The target is a bacterial SET domain-containing protein-lysine N-methyltransferase.

Target sequence: MKTMVQNSSIHGRGLFSSTEIKEGEHIGTFEGIPAKRNNKYILWLEEEKGLIPYRIINEMKYANHSTSPNAELDGLNMFATKRIFIGEEITFHYGSDWS

Starting nanobody, numbered sequentially along the chain: QVQLVESGGGSVQAGGSLRLSCAASGSTFSEYNVGWFRQAPGKEREGVAALIRISGSTYYANSVKGRFTVSLDNAKNTVYLQMNSLKPEDTALYYCAATDNYFLRGFKAEFFDYWGQGTQVTVSA

Modelled complex:
Amino acid sequence: MKTMVQNSSIHGRGLFSSTEIKEGEHIGTFEGIPAKRNNKYILWLEEEKGLIPYRIINEMKYANHSTSPNAELDGLNMFATKRIFIGEEITFHYGSDWS
Amino acid sequence: QVQLVESGGGSVQAGGSLRLSCAASGSTFSEYNVGWFRQAPGKEREGVAALIRISGSTYYANSVKGRFTVSLDNAKNTVYLQMNSLKPEDTALYYCAATDNYFLRGFKAEFFDYWGQGTQVTVSA
Repeated sequence: MKTMVQNSSIHGRGLFSSTEIKEGEHIGTFEGIPAKRNNKYILWLEEEKGLIPYRIINEMKYANHSTSPNAELDGLNMFATKRIFIGEEITFHYGSDWS
Repeated sequence: QVQLVESGGGSVQAGGSLRLSCAASGSTFSEYNVGWFRQAPGKEREGVAALIRISGSTYYANSVKGRFTVSLDNAKNTVYLQMNSLKPEDTALYYCAATDNYFLRGFKAEFFDYWGQGTQVTVSA
């Protein structure tokens, strides 16, 4: 298991590395159920049929936002964009297109 | 259960400034990400600016970067949109919107749950 949940200096709970994670390595997968409405833990993904909301049910939902993140998403999968040391908080950029 | 009321719209000449206000009731903005949207006649509603409440990060559409600034006054429970160097192309009905979704990913109206009634901004040449 590569991740653990702890109190975050960013916000509330956060997702932290329990191992060293190499650049480009798979960190974990968001476990999501298709949803009908928005709420705190809905992750919207662009698929062939359009934007699909997923309610995230596993600990990945605690990953916090950063403007200088160490991870990124490809669909429901999270990958490191740089080396992540043991105990370092794992973050990604929540917004994918603001322009 | 937050209610949003925009104000501050009006008419100005190109190059002028306006400040829009979005007052919240029923809850505080500390629990919400906030976006400003606009809709010109015959066009789709488009995102203008956003404030990510948890991080304080702000985002702007390319067409308004450097001219518009979003800010929050916690004491007044009010979000502002300062609009400088206004252009006729900025003419639109401006809306304040909010969501408590942690994974706000961009300027899609579907991502926002609560909406104000809108305030009209008209910029003449």

All structures and outcomes here are computed predictions, and none has been checked by measurement.

The binder's R105, in CDR3, rests against target L43 and Y94 and hydrogen-bonds to the backbone of W44, Y94, S96 and D97. Does R105→Q do anything to predicted binding? Yes, it strengthens it, and this variant becomes the running best. Q105 retains only the W44 hydrogen bond, but lies against target L43, W44 and Y94. A shorter, neutral side chain may suit this largely hydrophobic patch.

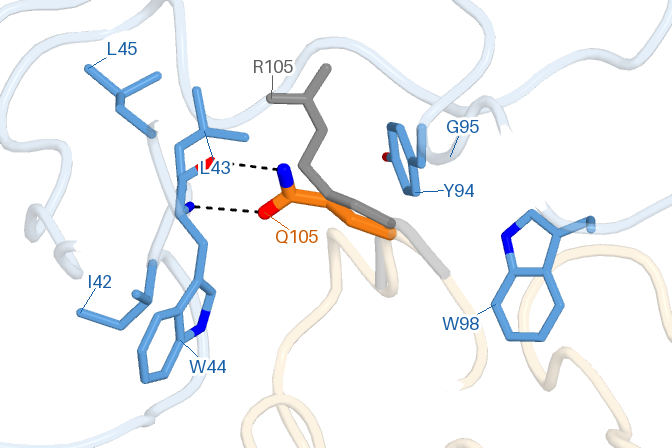
R105→Q, with the old side chain gray, the new one orange, and target residues including L43, W44 and Y94 blue. The close-ups each come from a single predicted structure, whose polar contacts are dashed; the text counts only contacts that most of the models share.

Binder N101 nestles among target N38, N39, K40 and I42, while Q105 holds the W44 backbone. Suppose we claim that N101→R with Q105→R would impair recognition. True? True, predicted recognition suffers greatly, and the running best stands. No reliable bound arrangement emerges. Since the starting design accommodates R105, crowding at 101 is the likelier culprit, though that swap is not tested alone.

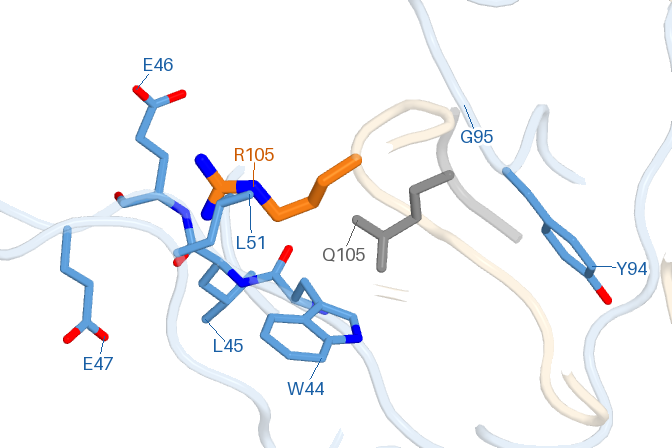
Q105→R, laid onto the earlier design's pose, near target W44, E46 and Y94.

In CDR2, binder I54 touches target H11 and Y94, and in CDR3, D100 leans on target K40. Does modelled binding survive I54→P and D100→L intact? No, it weakens, so neither is kept. P54 still meets H11 but loses Y94, and L100 stays against K40. The cost could lie in that lost packing or in removing a negative charge beside a lysine.

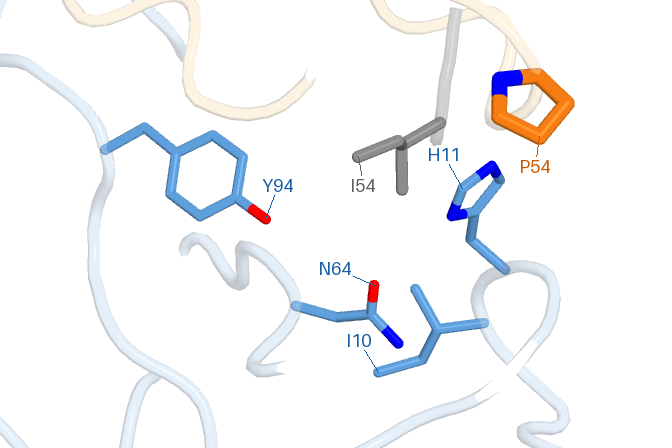
I54→P beside target H11 and Y94.

Binder T99 hydrogen-bonds to target N38, and I54 again lies against target H11 and Y94. After I54→F and T99→Y, does predicted binding go down? Yes, steeply, and the pair is dropped. F54 reaches only H11, and Y99 merely grazes N38. Binder D113 also loses its bond to N38, and L104 its contact with target W98. The larger rings may displace the loops, at a price that a new salt bridge from binder D100 to target K40 cannot repay.

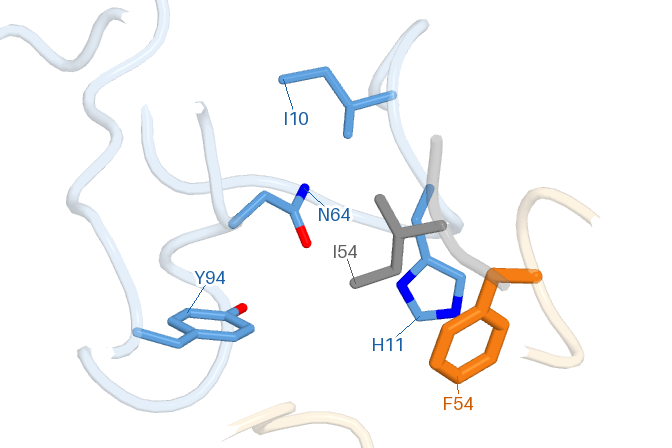
I54→F near target I10, H11, N64 and Y94.

Binder L104 sits against target W98. Does L104→M, joined by T99→Q at the contact with target N38, change binding at all? Yes, the prediction is far weaker, and we keep neither. M104 holds W98 and adds a backbone hydrogen bond with target G95, but Q99 hardly reaches N38. A longer residue at 99 again forfeits that hydrogen bond, which may explain the loss.

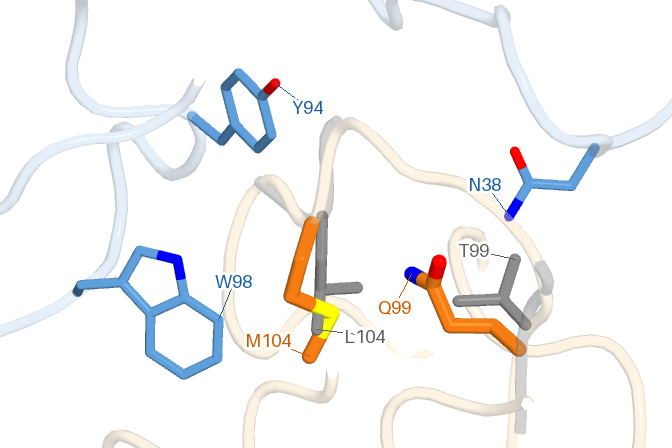
L104→M and T99→Q with target N38, Y94 and W98.

Binder Y102 lies against target H11, K40 and Y41, pairing its backbone with that of K40. Is it true that Y102→D would impair recognition? It is, in the prediction, so tyrosine stays. D102 preserves only the backbone pairing, and binder R53 now sits near the like charge of target K40. Aspartate is probably too short and polar to replace the ring's packing.

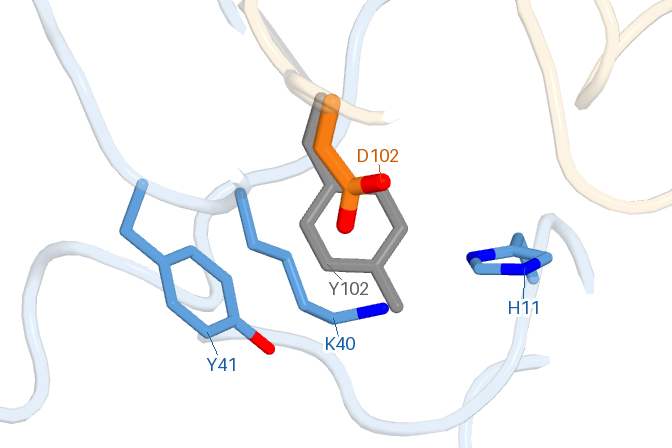
Y102→D beside target H11, K40 and Y41.

Take that same tyrosine, along with binder S55, which has no lasting contact. Does binding come through S55→D and Y102→K intact? Yes, it is predicted to improve, and both swaps enter the running best. K102 keeps the backbone pairing, lies along target Y41, K61, Y62 and Y94, and hydrogen-bonds to N64. Binder D55 only brushes target H65. A slender cation among aromatic rings is a plausible source of the gain, although the swaps are not separated.

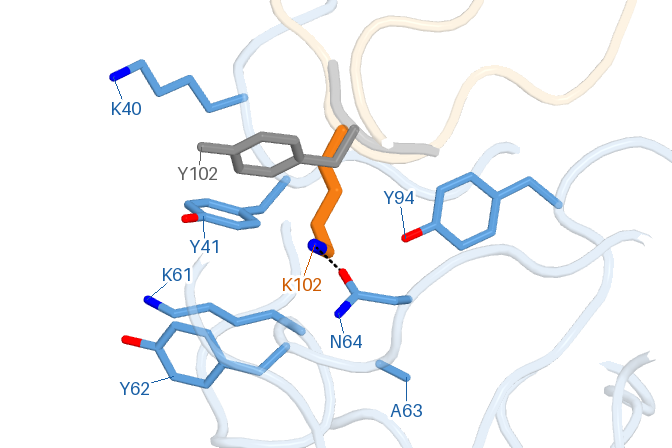
Y102→K among target Y41, Y62, N64 and Y94.

With binder K102 in that pocket and S57 skimming target H65, does binding fall after S57→N and K102→R? Yes, the computed binding falls, and both are set aside. N57 grazes target T67. R102 stays among the tyrosines and adds hydrogen bonds to the backbone of target R13, K61 and Y62, but binder K108 and E110 lose target L51 and W44, respectively. Fitting the broader cation may shift the rest of CDR3.

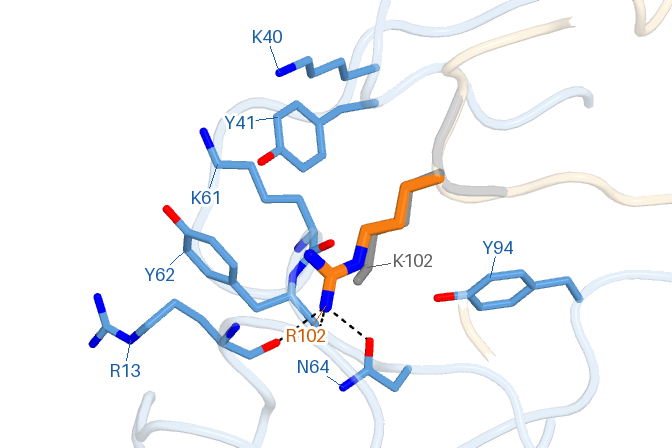
K102→R with target R13, Y41, Y62, N64 and Y94.

Binder R53 scarcely meets target H11, and D113 has no stable partner in the running best. Do R53→T and D113→L make any difference? Yes, they weaken predicted binding and are not carried forward. T53 makes no lasting contact, L113 settles against target N38, and binder Y59 loses a hydrogen bond to target H65. That loss may matter, but the contacts give no clear explanation.

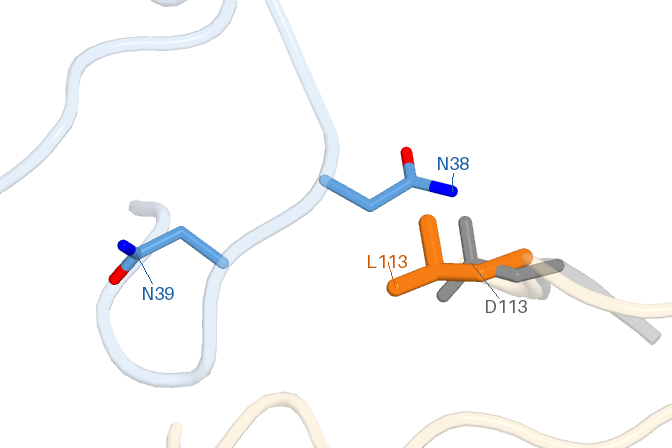
D113→L beside target N38 and N39.

Binder F103 is surrounded by target Y41, L43, K61, F92 and Y94, while F107 just brushes target W98. Say that F103→E with F107→M would harm recognition. Is that so? It is: modelled recognition declines, and both phenylalanines stay. M107 gains packing against W98, but E103 turns to target H65 and keeps only F92 of its former neighbours. A carboxylate probably sits poorly in this mostly nonpolar hollow.

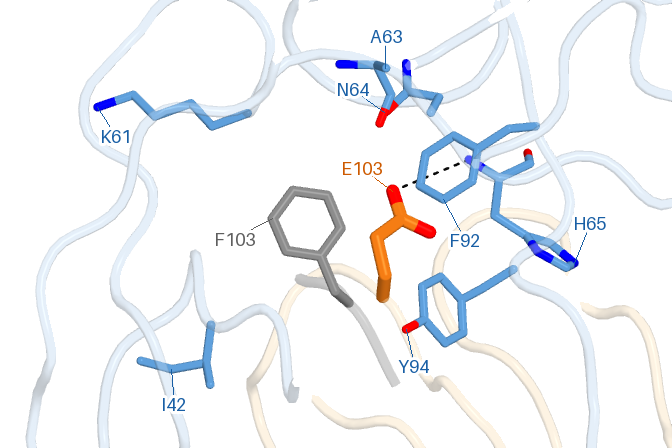
F103→E near target K61, H65, F92 and Y94.

Binder G106 makes only glancing contact with target W98. Is predicted binding unharmed by G106→N? No, it weakens, so glycine remains. N106 meets target S96, while binder K108 leaves target L51. The loop may need glycine's flexibility or small size here.

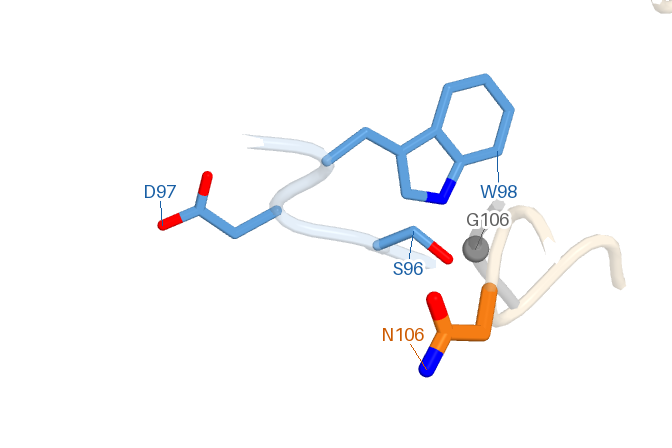
G106→N beside target S96, D97 and W98.

Binder F111 spans target W44 and L51, and S57 lightly touches target H65. After S57→G and F111→L, should we expect binding to drop? Yes, it drops in the model, leaving the running best unchanged. L111 reaches only W44, and G57 has no steady partner. Binder Y59, K108 and E110 lose contacts too, suggesting that the smaller residues give their neighbours less support.

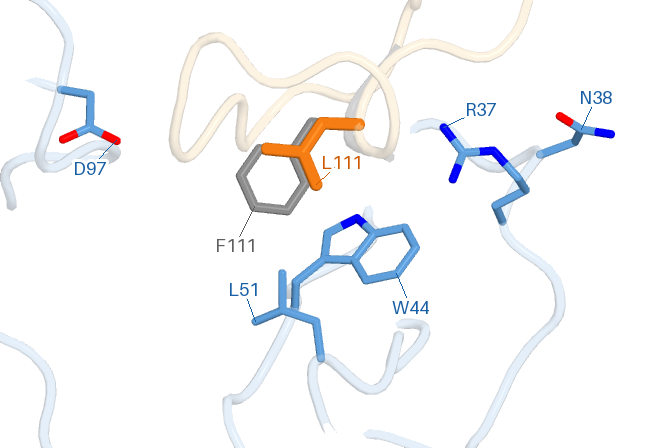
F111→L with target N38, W44 and L51.

Binder D100 now only grazes target N39 and K40, and E110 rests on target W44. Do D100→E and E110→I affect binding at all? Yes, they strengthen it in the prediction, and both join the running best. Each keeps the same partners, while binder I52 and I54 gain contact with target H65. Isoleucine plausibly suits a tryptophan surface better than glutamate does, but either swap could contribute.

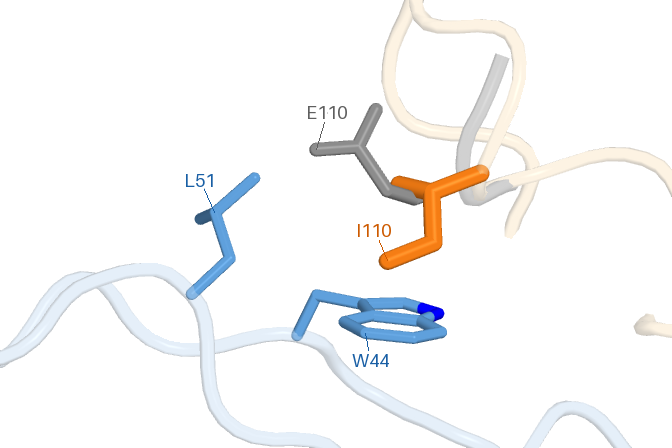
E110→I beside target W44 and L51.

Binder K102 hydrogen-bonds to target K40, K61, Y62 and N64, and F103 fills the neighbouring hollow. The claim is that K102→P with F103→L would impair recognition. True? True, and the predicted loss is large, so neither is kept. P102 touches target K40 and Y41 without any of those bonds, and L103 reaches only target Y41 and Y94. Proline lacks both a backbone NH and a charge, and leucine likely underfills the hollow.

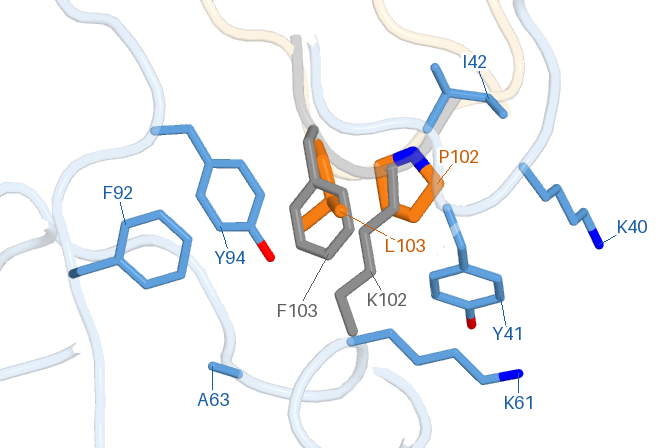
K102→P and F103→L among target K40, Y41, F92 and Y94.

Binder T99 now only skims target N38, while F111 bonds to N38 through its backbone and covers target W44 and L51. Does modelled binding withstand T99→Y and F111→N? No, it weakens sharply, and the variant is discarded. Y99 finds no stable contact, and N111 trades its former partners for a backbone hydrogen bond to target R37. Lost aromatic packing and extra bulk at 99 may both hurt.

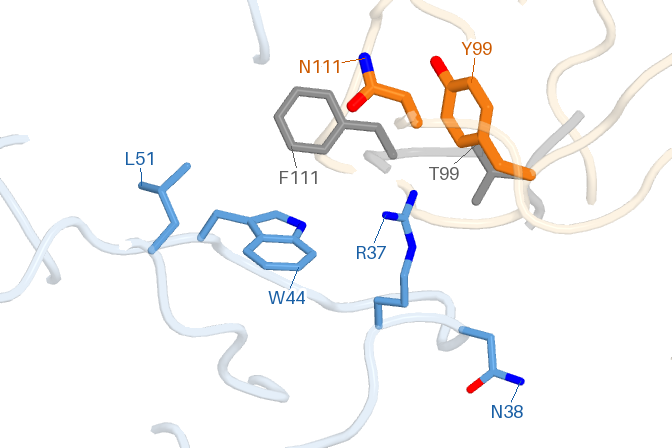
F111→N and T99→Y with target R37, N38, W44 and L51.

Binder K108 lies against target L51 and forms a salt bridge with D97, while G106 sits at the edge of target D97 and W98. Does binding go down after G106→M and K108→H? Yes, it is predicted to, and the running best holds. M106 meets D97, but H108 has no lasting contact, and binder I52 and I54 lose target H65. Histidine, shorter and mostly neutral, probably cannot replace the lysine, and losing glycine may add to the cost.

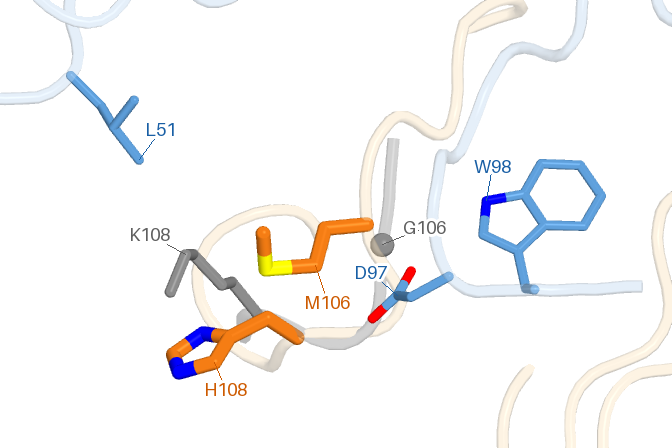
G106→M and K108→H near target L51, D97 and W98.

The best design overall carries S55→D, D100→E, Y102→K, R105→Q and E110→I, and is predicted to bind far better than the start, with a confidently modelled interface.

Final sequence: QVQLVESGGGSVQAGGSLRLSCAASGSTFSEYNVGWFRQAPGKEREGVAALIRIDGSTYYANSVKGRFTVSLDNAKNTVYLQMNSLKPEDTALYYCAATENKFLQGFKAIFFDYWGQGTQVTVSA

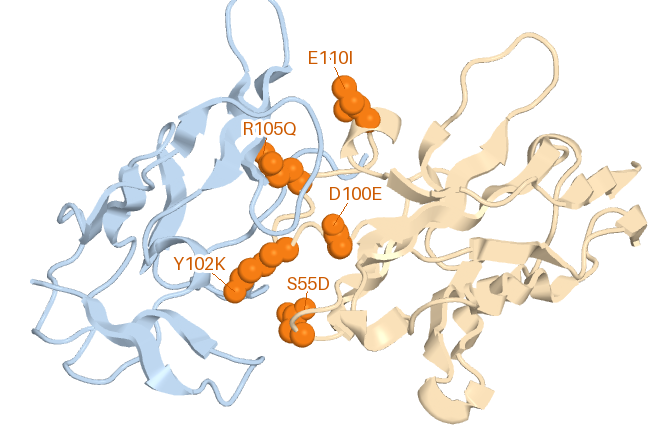
The whole final complex, with the target pale blue, the binder pale orange, and side chains that differ from the start as orange spheres.

So what does this target want from a binder? The predictions favor an interface led by CDR3. Lysine at 102 reaches among target Y41 and Y94 to N64, phenylalanine at 103 fills the adjacent hollow, and neutral glutamine at 105 bonds to the backbone of target W44. Hydrophobic binder I110 and F111 cover W44, K108 pairs with target D97, and compact N101 bonds to the backbone of target I42. Binder A50, I52, Y59, L104 and F107 offer nonpolar surfaces to target W98, while CDR2 also engages target H65.

The predictions disfavor aspartate at binder position 102 and replacing glycine at 106. On the less certain evidence of paired swaps, they also disfavor larger residues at 99 and 101, proline or phenylalanine at 54, arginine or proline at 102, and giving up the rings at 103 and 111 or the charge at 108. Above all, they favor side chains that fit without dislodging their neighbours, since extra hydrogen bonds alone do not ensure stronger predicted binding.